# Side-chain choices for a minibinder against acyl-CoA thioesterase-1

A tyrosine stands out at this site on bacterial acyl-CoA thioesterase-1, offering a binder both an aromatic face to lean on and a hydroxyl for hydrogen bonding.

Target sequence: MATAPILVVGDSLSAAHNIPVQSGWVNLLDQRLKRDMATPPAVVNASISGETTSGALTRLPGLLQKHRPGVIVIELGGNDALRGLTPAQLKGNLEKMIRLSQQAGAKVLLLGIDVPPNYGPAYRERLKAAYADLSGQYKTALVPFFLEKVALQPGLMQADGLHPTAAAQPKVLETMWPALRPLLGR

Starting minibinder, 69 residues: SLTDEEEERLGVKPIRRKMRLIKEFFPDSSEQEVGQKHFQIALFNSPTDDPEEFRRQIRALKRRLAAQQ

Computed backbone of the complex, before any changes:
Amino acid sequence: MATAPILVVGDSLSAAHNIPVQSGWVNLLDQRLKRDMATPPAVVNASISGETTSGALTRLPGLLQKHRPGVIVIELGGNDALRGLTPAQLKGNLEKMIRLSQQAGAKVLLLGIDVPPNYGPAYRERLKAAYADLSGQYKTALVPFFLEKVALQPGLMQADGLHPTAAAQPKVLETMWPALRPLLGR
Amino acid sequence: SLTDEEEERLGVKPIRRKMRLIKEFFPDSSEQEVGQKHFQIALFNSPTDDPEEFRRQIRALKRRLAAQQ
Repeated sequence: MATAPILVVGDSLSAAHNIPVQSGWVNLLDQRLKRDMATPPAVVNASISGETTSGALTRLPGLLQKHRPGVIVIELGGNDALRGLTPAQLKGNLEKMIRLSQQAGAKVLLLGIDVPPNYGPAYRERLKAAYADLSGQYKTALVPFFLEKVALQPGLMQADGLHPTAAAQPKVLETMWPALRPLLGR
Repeated sequence: SLTDEEEERLGVKPIRRKMRLIKEFFPDSSEQEVGQKHFQIALFNSPTDDPEEFRRQIRALKRRLAAQQ
């Protein structure tokens, strides 16, 4: 019996923005699973550059029905923040996505984001709390800031300061692997 | 948890105001592109509530982007 797939629903940070798709962390995950597991789950990358939580929420029911994933990785919120949505608005959309995913039988991993200090401590604390509160309420796995190990390192971010380089992608995967691995083995 | 009013006061209104100022200097930019410029300004500069200082930061970004083409 084939293992249920991993579904990745993210934005440009998961869609290999301005790097070869083979270098992106989602492809590195697929390679790791194929190397290390006898019956690796398929990895379906449904990430879209520029995606918001509301756009992803609209697509999610169809993705769940089509792929019937055992694990969903949700990497969203950066474009919501760039557009000035409140953390409460972002949280509400993510909550609906979590509920739909769990009702469809998927385990959920949330990949959180952060913003520069100039957004102010209140915004930053509420953004962090949005992911943490949902993880606690719905018992999801969580990486609070999945770019933590690359965001402030010279040479690991592209010139725009928003997107990691190809060289950074292994560290991005390393950061989330401890939270993802248990979901694959129960 | 905070009320919607508290979140607005403490959260997004200053950010949205700064984005509107950026749009004045980059009128052809999409909402997404304005947000990216705000993010870049935040990376490269100390925080400010002074609109004239923020306009200087926008102009500096505009010069930087023009040099990159």

In the starting complex, that tyrosine, target Y119, lay against binder residues I15, H38 and F39. All structures and changes in binding described here came from computation, not experiment. Each step placed mutations in the incumbent, the best binder so far, and was judged against it.

## 1. L10I + M19L

Binder L10, in helix 1, rested on target R126, and M19, in helix 2, on target R83. The pair was predicted to be beneficial and was carried forward. I10 kept R126 and added target T86, while L19 stayed on R83. The branched isoleucine may have fitted better, but neither mutation was tested alone.

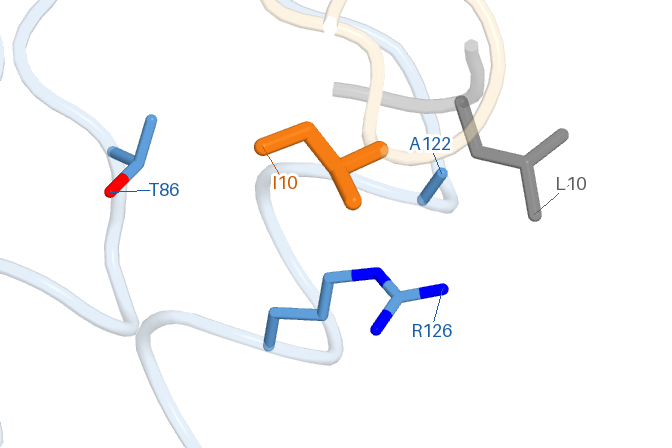
L10I beside target T86, A122 and R126, with the old side chain gray, the new one orange and the target's residues blue. In every panel, a dashed line is a polar contact in that particular model; the description keeps to bonds found in a majority of the models.

## 2. V12H + H38A

Binder V12 sat against target T86 and Y123, while H38 touched and hydrogen-bonded to target Y119. These mutations were predicted to be strongly deleterious and were dropped. No reliable binding mode emerged. Crowding at position 12 and loss of the ring at 38 were both plausible causes.

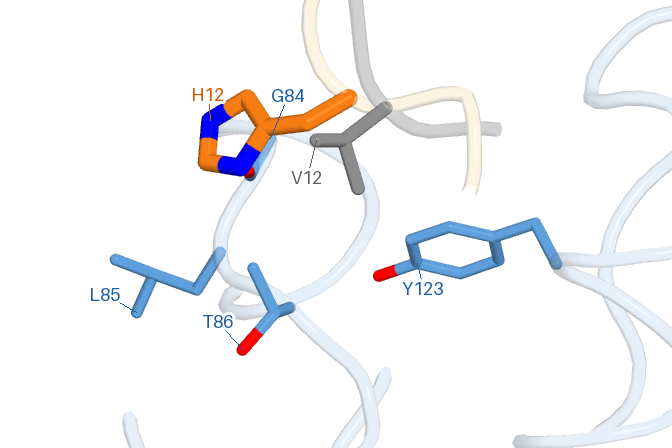
V12H with target G84, L85, T86 and Y123.

## 3. A42D

Binder A42, in helix 3, nestled against target P116 and N118. Aspartate was predicted to be severely damaging, so alanine stayed. The complex could not be modelled with confidence. A carboxylate is costly to strip of water, and probably suited this close-fitting spot poorly.

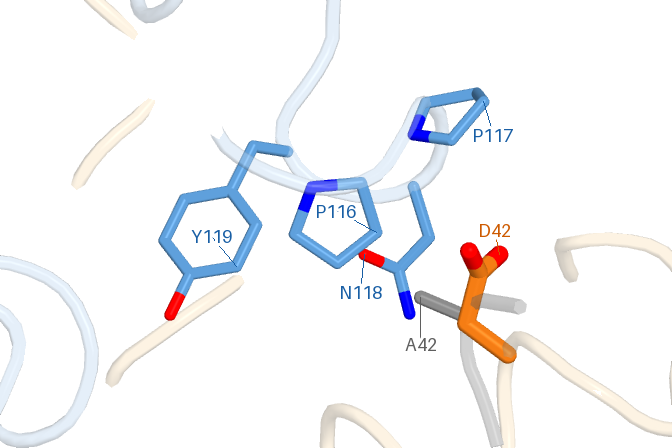
A42D with target P116, P117, N118 and Y119.

## 4. K18L + Q36I + N45Q + S46N

Binder Q36 lay on target L162. The backbone of N45 hydrogen-bonded to target N118, which K18 and S46 only grazed. Predicted to be highly deleterious, the set was discarded. The binder's placement became uncertain, leaving no contacts to explain the result.

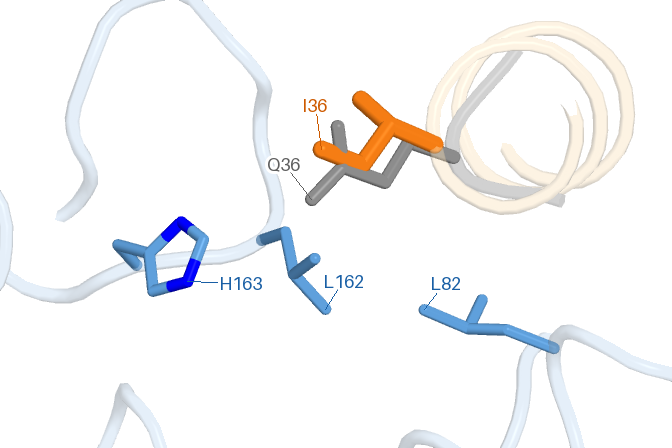
Q36I near target L82, L162 and H163.

## 5. P47K

Binder P47, in the loop after helix 3, leaned on target N118. Lysine was predicted to be advantageous and entered the incumbent. It retained N118 and also reached target G120, so its long, flexible chain may have covered a little more of the site's edge.

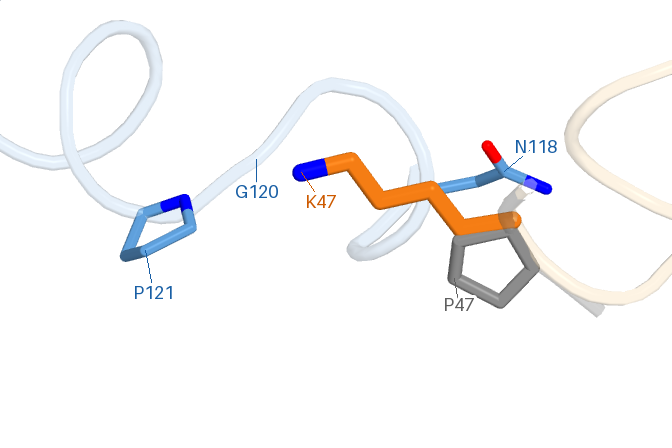
P47K beside target N118, G120 and P121.

## 6. E31N + Q36F + H38W + L43M

Binder E31, Q36 and H38 met target R83, L162 and Y119 respectively, and L43 met target P116 and G161. The combination was predicted to be very damaging, and the incumbent stood.

F36 spread onto target L82 and H163, and W38 added target N118. However, N31 lost R83, M43 made only faint contact, and binder F39 and A42 came off Y119. The larger rings may have displaced existing packing, a reminder that new contacts can carry a cost.

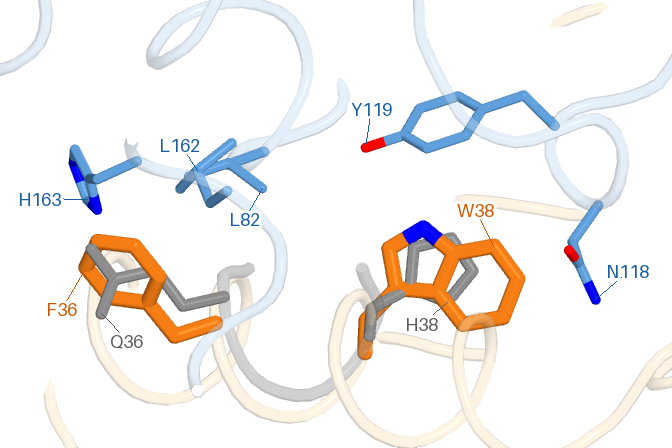
Q36F + H38W among target L82, N118, Y119, L162 and H163.

## 7. L19D + Q32E + G35I + F39L

Binder L19 rested on target R83, Q32 brushed target G50, N79 and R83, and G35 skimmed target L82 and Y119. Binder F39 sat among target L82, V115, P116, Y119 and L162. The mutations were predicted to be strongly deleterious and were not kept. No dependable pose remained. Shrinking F39 or crowding position 35 could have spoiled the hydrophobic fit, though the new acids might also have contributed.

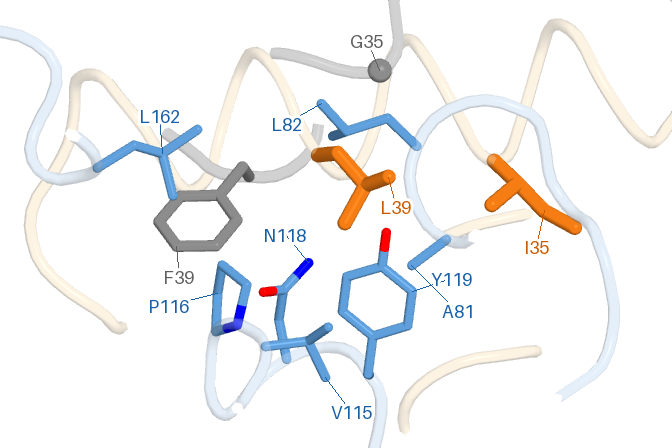
F39L + G35I among target L82, V115, P116, Y119 and L162.

## 8. R9A + I15A + A42G + L43V

Binder R9 had no stable partner, while I15 touched target Y119 and Y123. A42 contacted target P116, N118 and Y119, and L43 target P116 and G161. This trimming was predicted to be severely damaging and was rejected.

A15 lost contact, G42 scarcely reached the target, and V43 kept only G161. New hydrogen bonds, including one from the A9 backbone to target R126, apparently could not repay the lost packing.

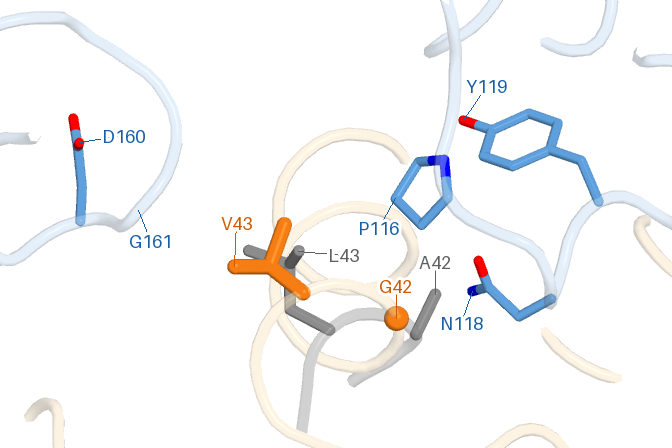
A42G + L43V with target P116, N118, Y119, D160 and G161.

## 9. G11V

Binder G11, between helices 1 and 2, lightly touched target A122 and Y123. Valine was predicted to be highly deleterious, so glycine remained. V11 packed against Y123, and binder E7 gained target P87 and R126, so the contacts did not explain the loss. The turn may need backbone angles that glycine adopts easily and valine resists.

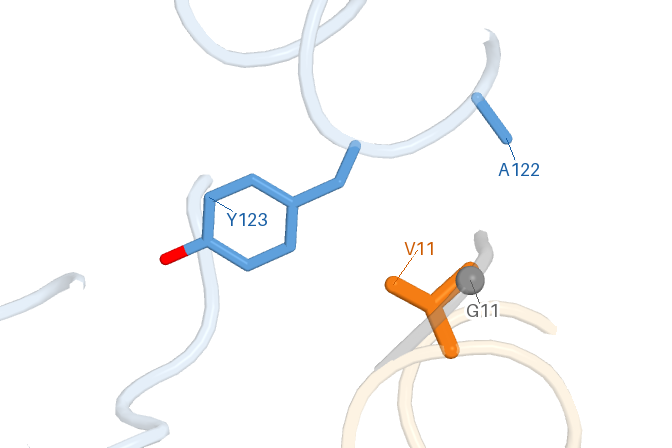
G11V beside target A122 and Y123.

## 10. K47H

Binder K47 lay along target N118 and G120. Histidine was predicted to be very damaging and was set aside. It touched N118 and hydrogen-bonded to its backbone, but lost G120. Proline had also lacked that contact, so the size of the drop remained unexplained.

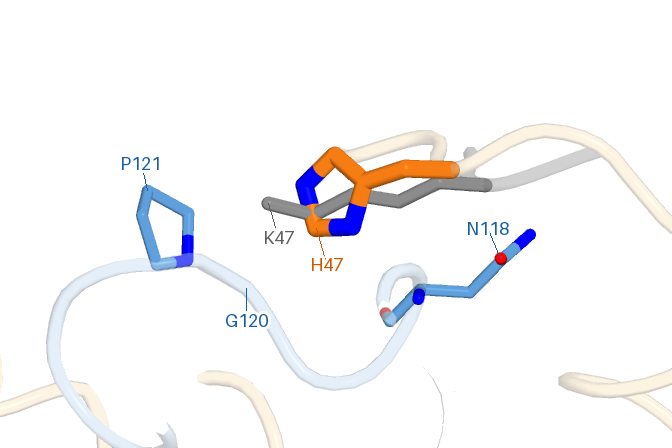
K47H near target N118, G120 and P121.

## 11. V12Y + Q32W + F39V + A42H

Binder V12 contacted target T86 and Y123, and Q32 grazed target G50, N79 and R83. F39 and A42 shared the surface around target P116 and Y119. The changes were predicted to be strongly deleterious, leaving the incumbent in place. No trustworthy complex resulted. Enlarging three side chains while shrinking the central phenylalanine probably disrupted the match in shape.

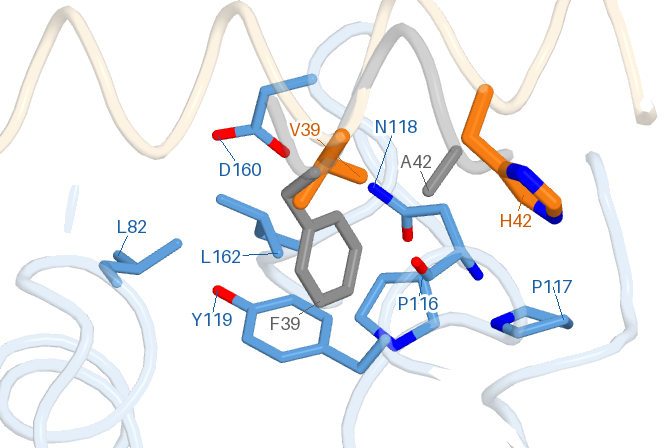
F39V + A42H among target L82, P116, N118, Y119 and L162.

## 12. Q32N + A42M + S46K + K47A

Binder Q32 sat loosely by target G50, N79 and R83. A42 and K47 both pressed on target N118, which S46 merely brushed. Together the mutations were predicted to be severely damaging, and none was retained.

N32 hydrogen-bonded to R83 and the G50 backbone, and M42 kept alanine's partners, but K46 and A47 offered little. Binder H38 and F39 lost their packing on target Y119, perhaps because methionine wedged helix 3 away.

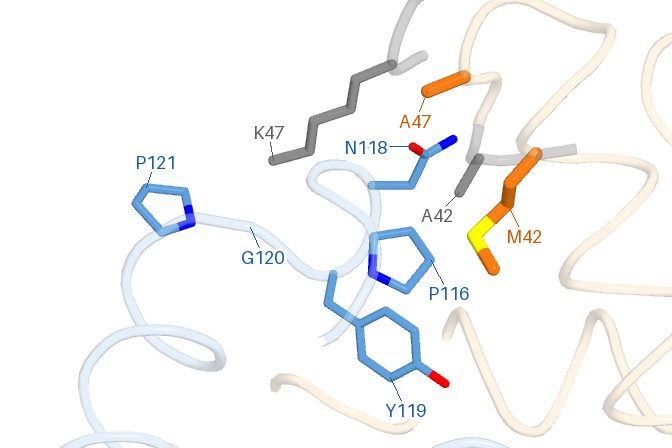
A42M + K47A with target P116, N118, Y119, G120 and P121.

## 13. H38M

Binder H38 lay against target Y119 and hydrogen-bonded to it. Methionine was predicted to be highly deleterious, and histidine stayed. M38 preserved the packing without the hydrogen bond, suggesting that histidine's polar ring supplied something a flexible hydrophobic chain could not.

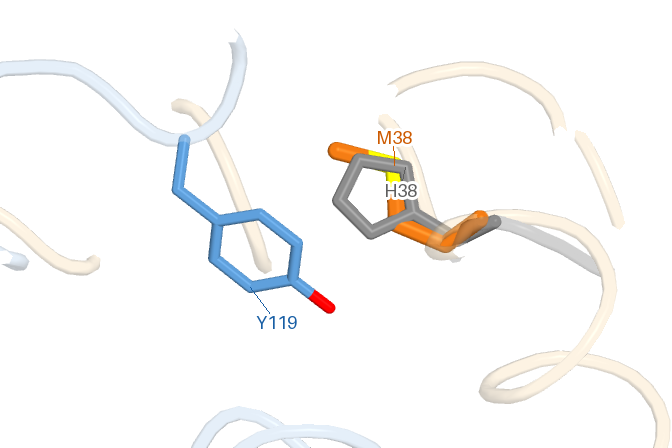
H38M beside target Y119.

## 14. Q36E + S46P + K47P + R56K

Binder Q36 touched target L162, S46 skimmed target N118, and K47 met target N118 and G120. R56, in helix 4, had no lasting target contact. This set was predicted to be beneficial and gave the new incumbent.

E36 and P46 kept their predecessors' contacts, P47 held only N118, and K56 stayed off the target. Binder Q32 gained a hydrogen bond to target R83, and the A42 backbone gained one to N118, although A42 left target Y119. Adjacent prolines may have steadied the loop. Lysine had beaten proline in step 5, so either the preference at 47 depended on context or the other mutations outweighed the reversal.

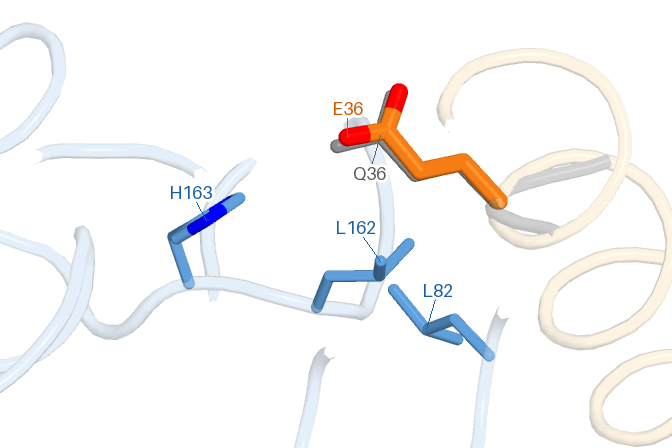
Q36E near target L82, L162 and H163.

## 15. A42Y

Binder A42 fitted against target P116 and N118, with its backbone hydrogen-bonded to the latter. Tyrosine was predicted to be very damaging and was discarded. It touched both residues but lost the bond, and binder F39 came off target L82 and Y119. Its bulk probably pried the surfaces apart.

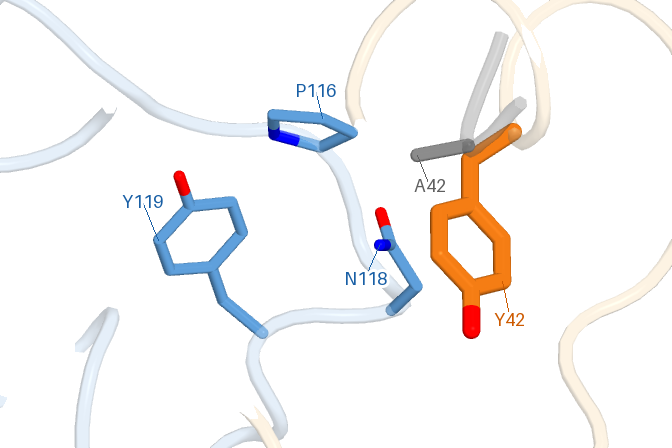
A42Y with target P116, N118 and Y119.

## 16. Q32S

Binder Q32 hydrogen-bonded to target N79 and R83. Serine was predicted to be deleterious, so glutamine was kept. S32 only brushed R83, and was presumably too short to reach the partners of glutamine's amide.

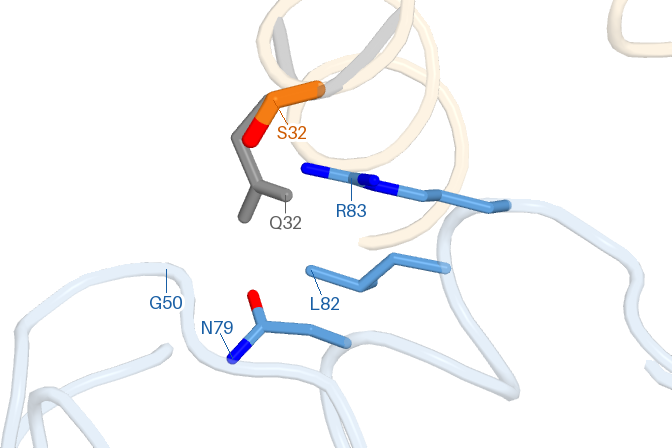
Q32S among target G50, N79, L82 and R83.

## 17. I10L + E31P

Binder I10 rested on target T86 and R126, while E31 hardly reached target R83. The pair was predicted to be neutral, and the incumbent was unchanged. L10 only grazed R126 and P31 had no steady contact, but binder R9 no longer sat near the like-charged R126. Reduced repulsion may have offset lost packing, or these positions may have mattered little.

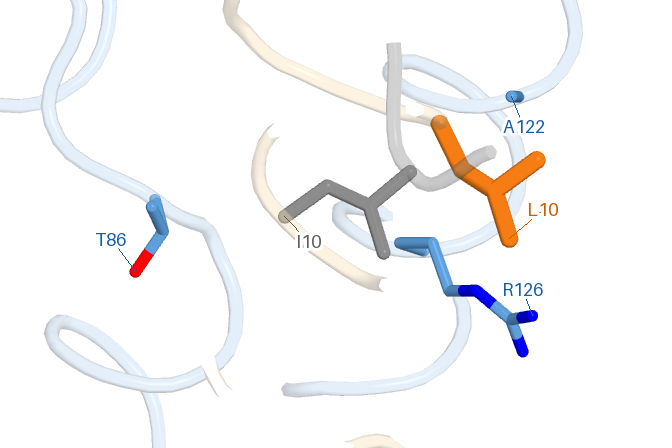
I10L beside target T86, A122 and R126.

## 18. L2Y + L43Q

Binder L2 made glancing contact with target T86, and L43 covered target P116 and G161. Predicted to be strongly deleterious, the pair was dropped. Y2 packed against target T86 and A88, while Q43 traded its packing for a hydrogen bond to the G161 backbone. Binder Q40 lost target D160 and L162, and A42 lost its bond to target N118. Polarity at 43 was the likelier cause, though it was not isolated.

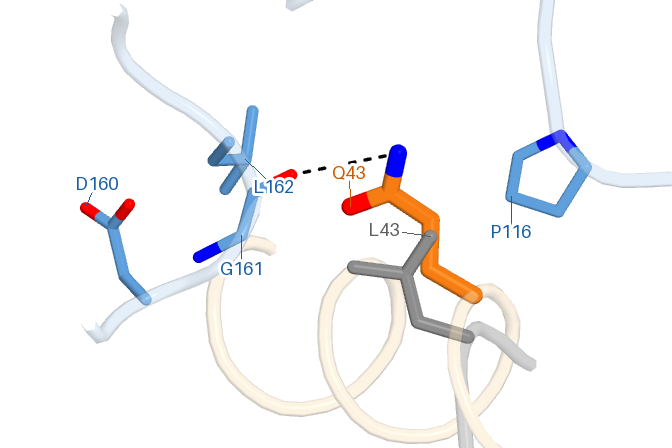
L43Q with target P116, D160, G161 and L162.

## What this target wants from a binder

The best design arose in step 14 and was predicted to bind far better than the start. It carried L10I + M19L + Q36E + S46P + R56K, with position 47 back at proline.

Final sequence: SLTDEEEERIGVKPIRRKLRLIKEFFPDSSEQEVGEKHFQIALFNPPTDDPEEFRKQIRALKRRLAAQQ

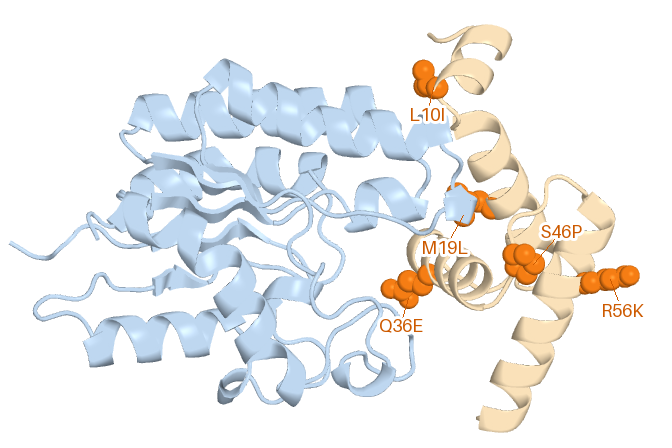
The whole final complex, with the target pale blue, the binder pale orange and side chains that differ from the start as orange spheres.

The predictions favored an interface built around binder helix 3. Single mutations supported a small alanine at 42 against target P116 and N118, histidine at 38 beside target Y119, and a long amide at 32 reaching target N79 and R83. They also supported glycine in the binder's turn at 11.

Combined mutations suggested, less firmly, an aromatic ring at binder position 39 among target L82, P116, Y119 and L162, leucine at 43, and aliphatic side chains at 12, 15 and 19. In the binder loop beside target N118, the predictions favored lysine at 47 or, alongside other mutations, prolines at 46 and 47.

They argued against bulk or negative charge at binder position 42, histidine at 47, and trimming the hydrophobic side chains. Added contacts generally did not help predicted binding when they came at the expense of packing around target P116 and Y119.